The target is the imidazole glycerol phosphate synthase subunit HisH.

Target sequence: MIGIIDYDAGNIRSVEKALKYLGEEVEVTGDPERLRRAEKLILPGVGAFGDAMGHIRERHLDELIREICRVGKPLLGICLGLQVLFEDSEESPGVPGLGILKGHILRIPDQEGLKIPHIGWNDLTLTGNGRLFRDIADHPYVYFVHSYYLKAADPAIVRASTEYSTHIHASVEQDNVFACQFHPEKSSKTGLKILKNFAEL

Starting binder sequence: GEAELEALVAAMMERMRQNPPPEFNDAIIEAMARIYLAEVRGGGEIDPADAEDPDLRQIIFDVNTMSDELEQIADDALAELQ

Predicted starting complex, target first:
């Protein structure tokens, strides 16, 4: 059973639909006791960093997420869920993230001829050793929608990157904590394979 | 009418071709646009399990999960034609 952490963030239903399409047993809940029973967990989200952190803290889900990571259960952060795993964001100055992973969320720099937010399909450069990317050939296409991007403190945790205005750390893996800036649930066959690889951990 | 539908499909396809993944060929893009306009626009949803063909099943899944994005594409395409 895969638990989807519901802290009142959007896009939860698309993630749930993708996992059910893959045949996975899924529970969407904000109840920490039910989430503790899950074998693997997904932290989804879209919207503003500060709003998400407020909702997470109000529901005491920050302690649950730290417990999940401490006991070694697989955790996948998607889009805003990736961002809140890190220390902070330029989107919401003064609001700390979960700080489970080291690094900062920065605004994508303006560049002539490029629109911000980064919206659409872009390919990934894979390191070749990412567990989320098992049996995926290099330069797969995935769907992005974001204005802020990760700069991880330790590049050794990065498993996929892309280029849009700047170099973007698009996916990370550290211990049993996984995250991606793109939306695998909206990335067709490639995204479904990424979610299946996570489900099979 | 039918001519207006075909113009809207073509305009949607033009927008969808801007940096698509390689596996989204013109036939897939056209099918996504037509299924979206016929069955999903306005809040509908199609169960992928209703399709026996695995390729059609994947297209329906993609339309459902990208319905908000397809709605924006359709709205922009319609505005361009007006």

All structures here were predicted, and every outcome comes from comparing computed interfaces, not from measurement.

The first trial, N19G+E69N, came out level with the starting design in the prediction. In a binder loop, Asn19 had hydrogen-bonded to the backbone of the target's Trp121, a residue that glycine only grazed. On the binder's third helix, Glu69 had rested against the target's Tyr143 and Lys186 and formed a salt bridge with the lysine. Asparagine exchanged these contacts for a hydrogen bond to Tyr143, while the binder's Met66 lost touch with that ring. The new bond may have offset the losses, but the two changes could not be judged separately. The starting design remained the running best.

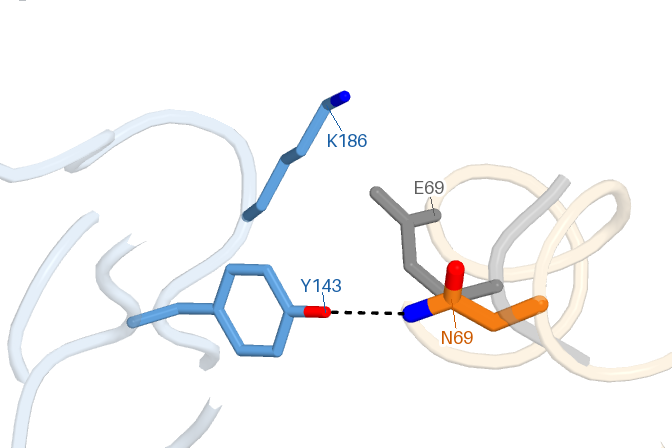
E69N beside the target's Tyr143 and Lys186, with the old side chain in gray, the new one in orange and target residues in blue. Each close-up shows one of several predicted models, with close polar atoms joined by dashes; a bond that most other predictions lack is treated as absent in the text.

In trial 2, E69K was predicted to bind more weakly and was dropped. Where glutamate had paired with the target's Lys186, lysine found no lasting partner, and the binder's Met66 again came away from the target's Tyr143. The likely explanation was the charge reversal, which replaced an attraction with two positive groups in the same neighborhood.

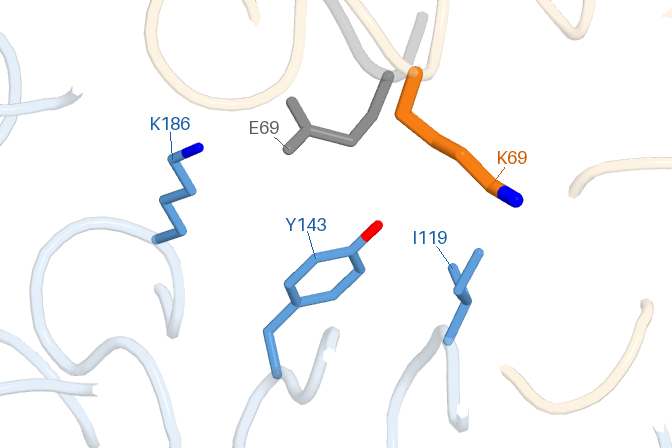
E69K with the target's Ile119, Tyr143 and Lys186.

Trial 3, I28T, came out ahead in the prediction and became the running best. Position 28 lay in the binder's second helix, and neither isoleucine nor threonine kept up any contact with the target. The gain appeared elsewhere, as the binder's Met66 now reached the target's Lys186. A smaller, more polar side chain may have let the helices settle differently, although the contacts did not show how.

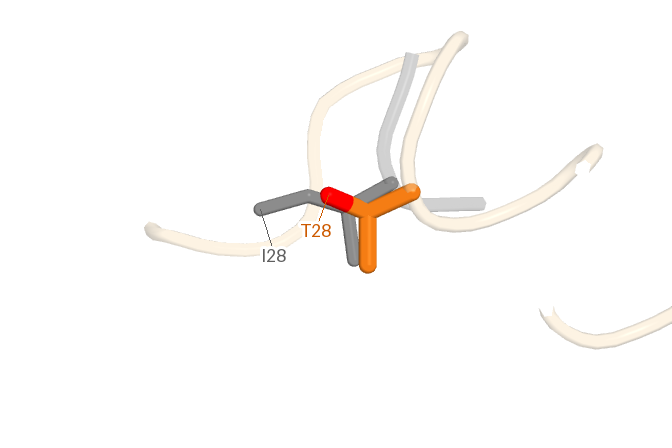
I28T, with no target residue near enough to be drawn.

With Q58W+M66F in trial 4, the design fell far behind in the prediction and was discarded. Both positions were on the binder's third helix, where Gln58 had lain against the target's Lys189 and Met66 had fitted among its Trp121, Tyr143 and Lys186. The variant could not be placed reliably on the target, so there were no new contacts to read. Bulky, rigid rings may have been a poor substitute for two flexible chains, but either change could have been responsible.

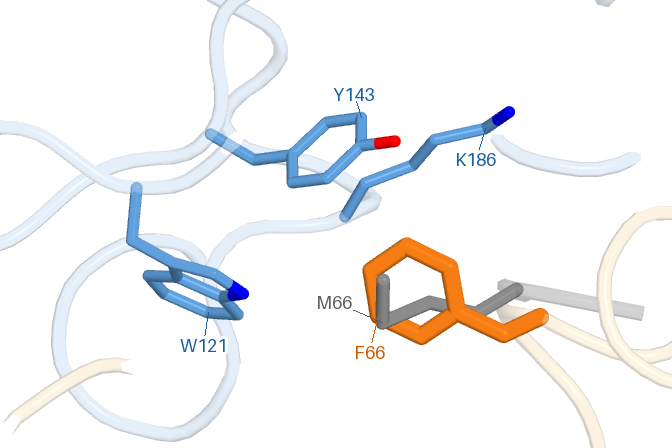
M66F with the target's Trp121, Tyr143 and Lys186.

Trial 5 tested E69F, which was predicted to bind far more weakly and was set aside. Phenylalanine still leaned on the target's Tyr143, but both the packing and the salt bridge with its Lys186 were gone. An aromatic contact alone was apparently not enough at a site that offers a charged partner, whereas glutamate could serve the ring with its methylene groups and the lysine with its carboxylate.

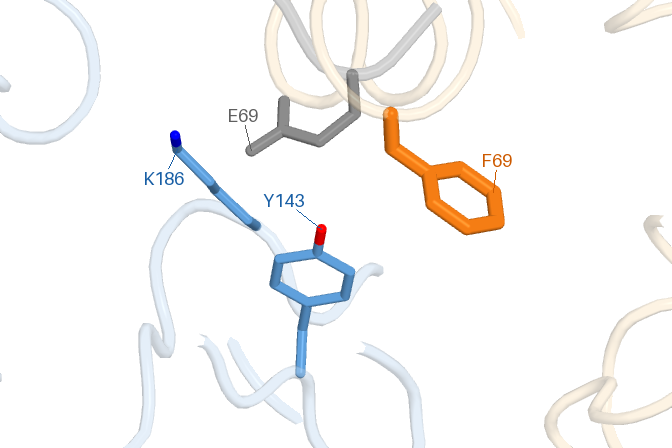
E69F next to the target's Tyr143 and Lys186.

In trial 6, P20S+T65V was predicted to bind more tightly and took over as the running best, with Thr28 retained. On the binder's third helix, Thr65 had hydrogen-bonded to the backbone of the target's Glu185. Valine, similar in shape but with a methyl in place of the hydroxyl, nestled instead against Ser14 and Lys17 on a target helix. In the binder loop, Pro20 had made no persistent contact, while serine brushed the target's Trp121, and the neighboring Asn19 gained a contact with the target's Gly120. Better nonpolar packing and a more accommodating loop were both plausible contributors, and the trial did not separate them.

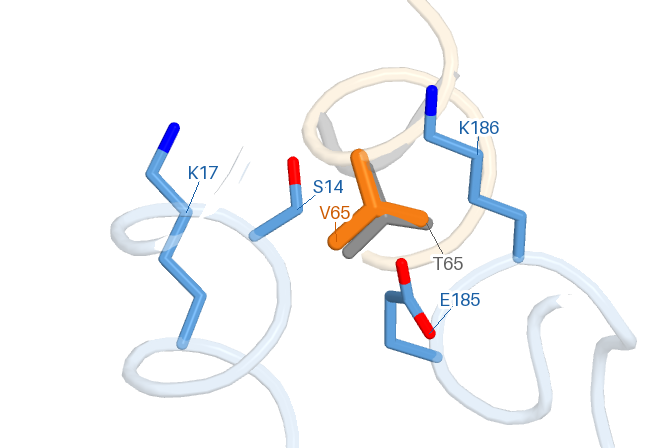
T65V among the target's Ser14, Lys17, Glu185 and Lys186.

Trial 7, P21I+E69K, ended far behind the running best in the prediction and was not kept. The binder's Pro21 had sat against both Trp121 and Tyr141 on the target's strands, but isoleucine held only the tryptophan. Around it, the binder's Asn19 lost its contact with the target's Gly120 and its hydrogen bond to Trp121, and the binder's Phe24 also left Trp121. Lys69 again had no stable partner, and a new contact between the binder's Val65 and the target's Lys186 did not make up the difference. E69K had already been unfavorable alone, and the loosened loop suggested a further cost from removing the proline.

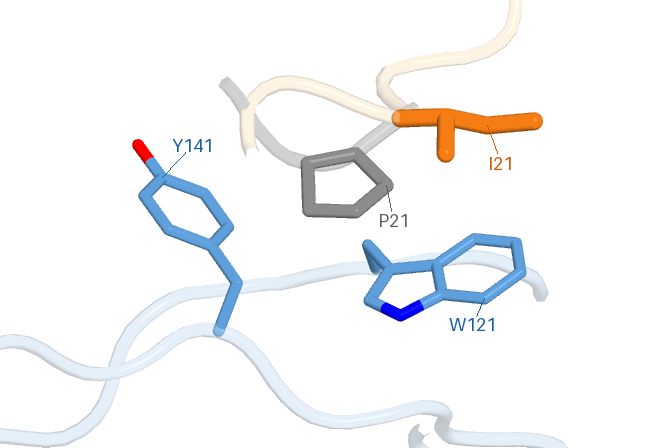
P21I against the target's Trp121 and Tyr141.

P22V, in trial 8, was predicted to bind much more weakly and went no further. The binder's Pro22 had lain on the target's Tyr141, and valine failed to maintain any contact. Three residues away, the binder's Asn19 also lost its hold on the target's Gly120 and Trp121. Because a single change did all this, the proline probably had two jobs: presenting its ring to an aromatic side chain and restraining the backbone so that the rest of the loop lined up.

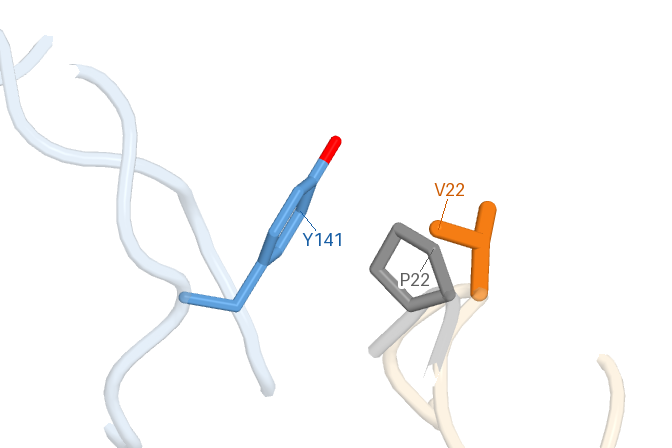
P22V beside the target's Tyr141.

Trial 9 combined M66D+E69D, which came out far behind in the prediction and was rejected. The binder's Met66 and Glu69 had both covered the target's Tyr143 and Lys186, and with two aspartates the model found no dependable binding arrangement. Aspartate kept the charge at position 69 but shortened its reach, and at position 66 it put a carboxylate where a nonpolar chain had been. Extra negative charge near the lysine was evidently not sufficient, though the share of each change remained unknown.

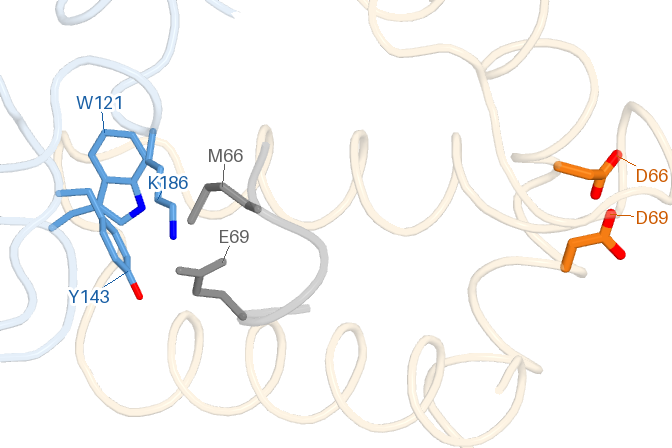
M66D+E69D laid onto the earlier design's pose, with the target's Trp121, Tyr143 and Lys186.

In trial 10, R57T was predicted to bind more weakly, so arginine stayed. Arg57, on the binder's third helix, had only skimmed the target's Tyr21 in the running best, and threonine actually made fuller contact with it. The contacts therefore did not explain the result. Threonine is less suited to a helix than arginine, which may have mattered more.

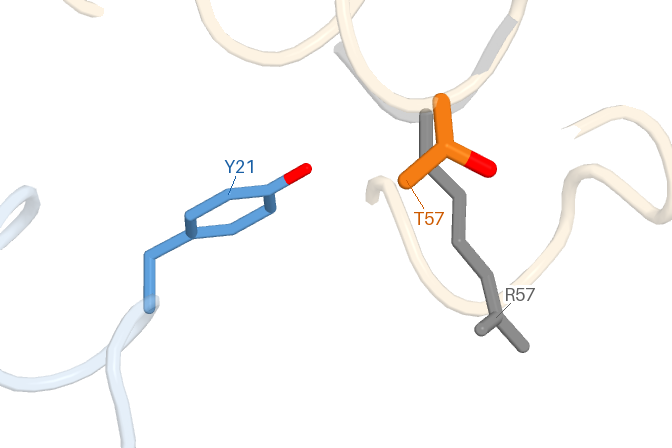
R57T near the target's Tyr21.

Trial 11, N19W+P48F, came out behind in the prediction and was not adopted. Tryptophan gave up the contact that the binder's Asn19 had made with the target's Gly120 and its hydrogen bond to the Trp121 backbone, managing only glancing contact with Trp121 and Tyr143. In another binder loop, Phe48 met the target's Tyr21 as proline had. The binder's Met66 picked up the target's Trp121, while Glu69 stopped packing against the target's Lys186. The larger rings seemed to add little useful surface, although neither was tested alone.

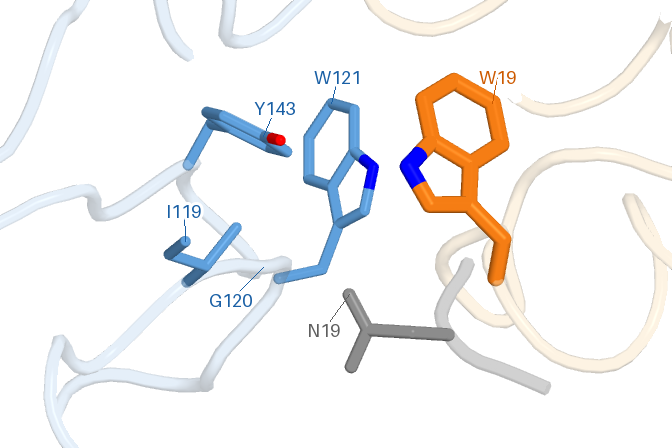
N19W with the target's Ile119, Gly120, Trp121 and Tyr143.

For trial 12, E45Y+V65T, the prediction was weaker binding, and the running best stood. Glu45, in a binder loop, had formed a salt bridge with the target's Lys17, which tyrosine hardly reached. Restoring threonine at position 65 removed valine's contacts with the target's Ser14 and Lys17 and left only marginal ones with Glu185 and Lys186. The binder's Arg57 gained contact with the target's Tyr21, while Glu69 lost its packing against Lys186. Both changes withdrew a partner from Lys17, so the result fitted a role for that lysine without isolating the value of Val65.

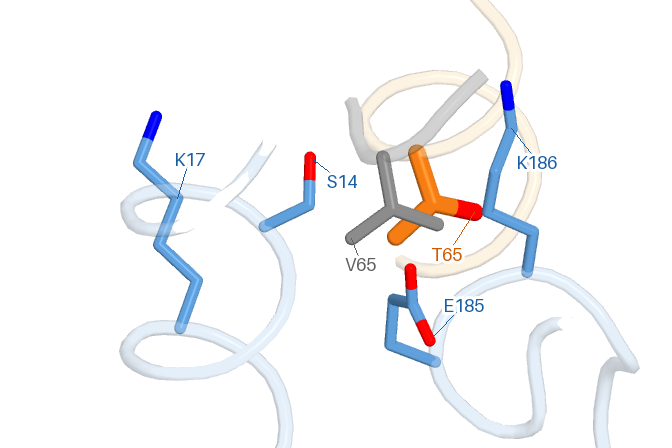
V65T with the target's Ser14, Lys17, Glu185 and Lys186.

In trial 13, N19L+P22G fell well behind in the prediction, by a large margin, and was abandoned. The binder's Leu19 contacted the target's Ile119 in place of Gly120 and hydrogen-bonded to Trp121 through its own backbone. Gly22 lost the contact that proline had made with the target's Tyr141. The loop appeared to rearrange, with the binder's Ser20 and Glu23 now meeting the target's Trp121 and Tyr141, respectively, and Pro21 leaving both. This was consistent with Pro22 organizing the loop, as P22V had suggested, but leucine may also have contributed.

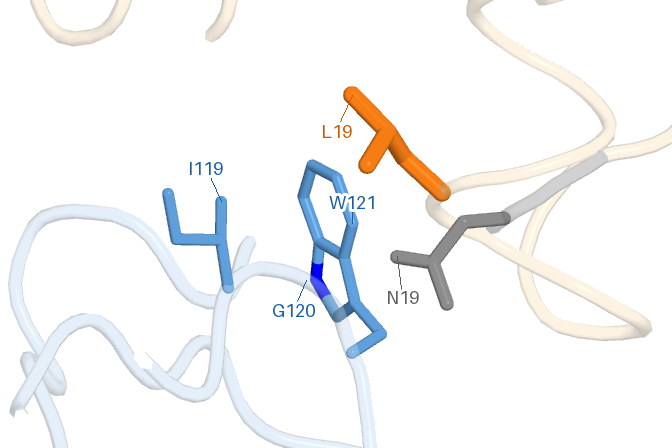
N19L alongside the target's Ile119, Gly120 and Trp121.

Trial 14, A74Y, made no appreciable difference in the prediction, and alanine was kept. Position 74 lay farther along the binder's third helix, where neither side chain engaged the target consistently. The added ring presumably had nothing to bind.

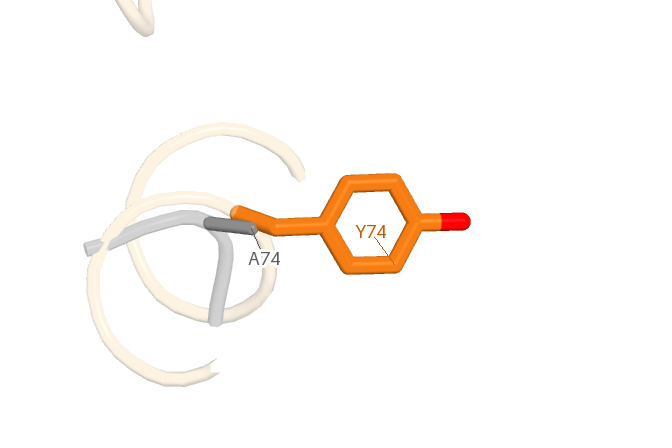
A74Y, with no target residue close enough to be shown.

In trial 15, P21A was predicted to bind more weakly and was not carried forward. The binder's Ala21 still touched the target's Trp121 and Tyr141, so a change of partners did not account for the loss. Alanine offers less surface than proline and leaves the backbone freer, and either difference could have mattered. Together with the loosening seen when isoleucine occupied this position, the result pointed to a preference for proline itself.

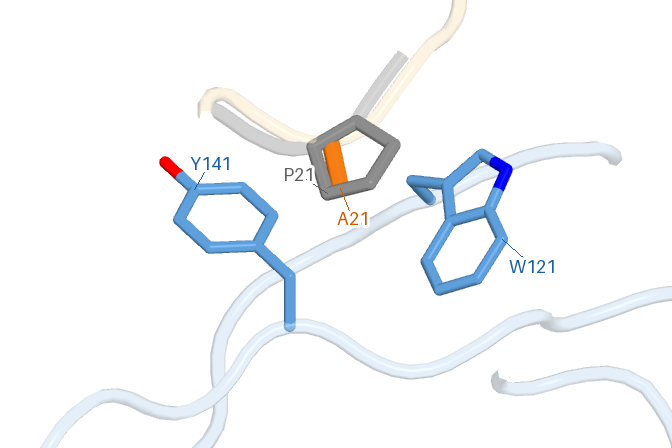
P21A against the target's Trp121 and Tyr141.

The best design overall was the one from trial 6, carrying P20S+I28T+T65V. It was predicted to bind far more tightly than the starting design, and its interface was modelled with confidence.

Final binder sequence: GEAELEALVAAMMERMRQNSPPEFNDATIEAMARIYLAEVRGGGEIDPADAEDPDLRQIIFDVNVMSDELEQIADDALAELQ

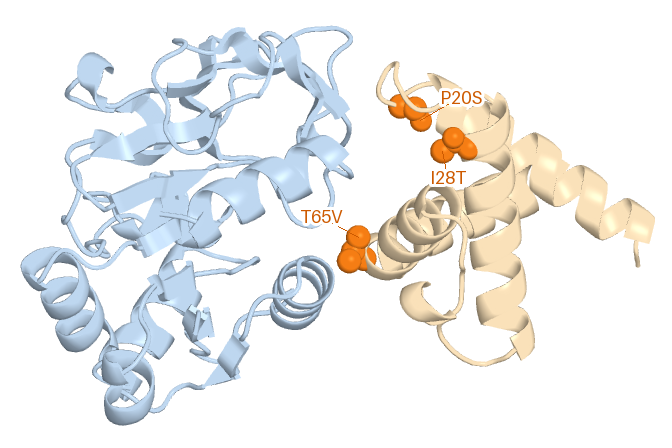
The whole final complex, with the target in pale blue, the binder in pale orange and the side chains that differ from the start as orange spheres.

The predictions favored a binder with a well-ordered loop against the target's Trp121 and Tyr141. Prolines at binder positions 21 and 22 had the clearest support, since single replacements at either were unfavorable. Beside them, Asn19 supplied a hydrogen bond to the target's backbone, and Phe24 lay against the target's Trp121 and Ser188. Ser20 was part of an improving pair, and Thr28 helped without contacting the target directly.

Along the third helix, the predictions favored glutamate at position 69, bridging to the target's Lys186, with the flexible, nonpolar Met66 sharing that lysine and Tyr143. The target's Lys17 was best served by a small nonpolar residue, Val65, together with the acidic Glu45, although that evidence came from paired changes. The binder's Phe61 covered the target's Ala18, Tyr21 and Leu192, and Asp62 hydrogen-bonded to its Ser188, but neither was varied. The binder's Pro48 and Gln58 also met Tyr21, with Gln58 reaching Lys189 as well. The changes to avoid, as modelled, were removing the prolines at 21 and 22, putting a positive or aromatic side chain at 69, and replacing Arg57 with threonine. Larger aromatic rings brought no predicted gain wherever they were tried.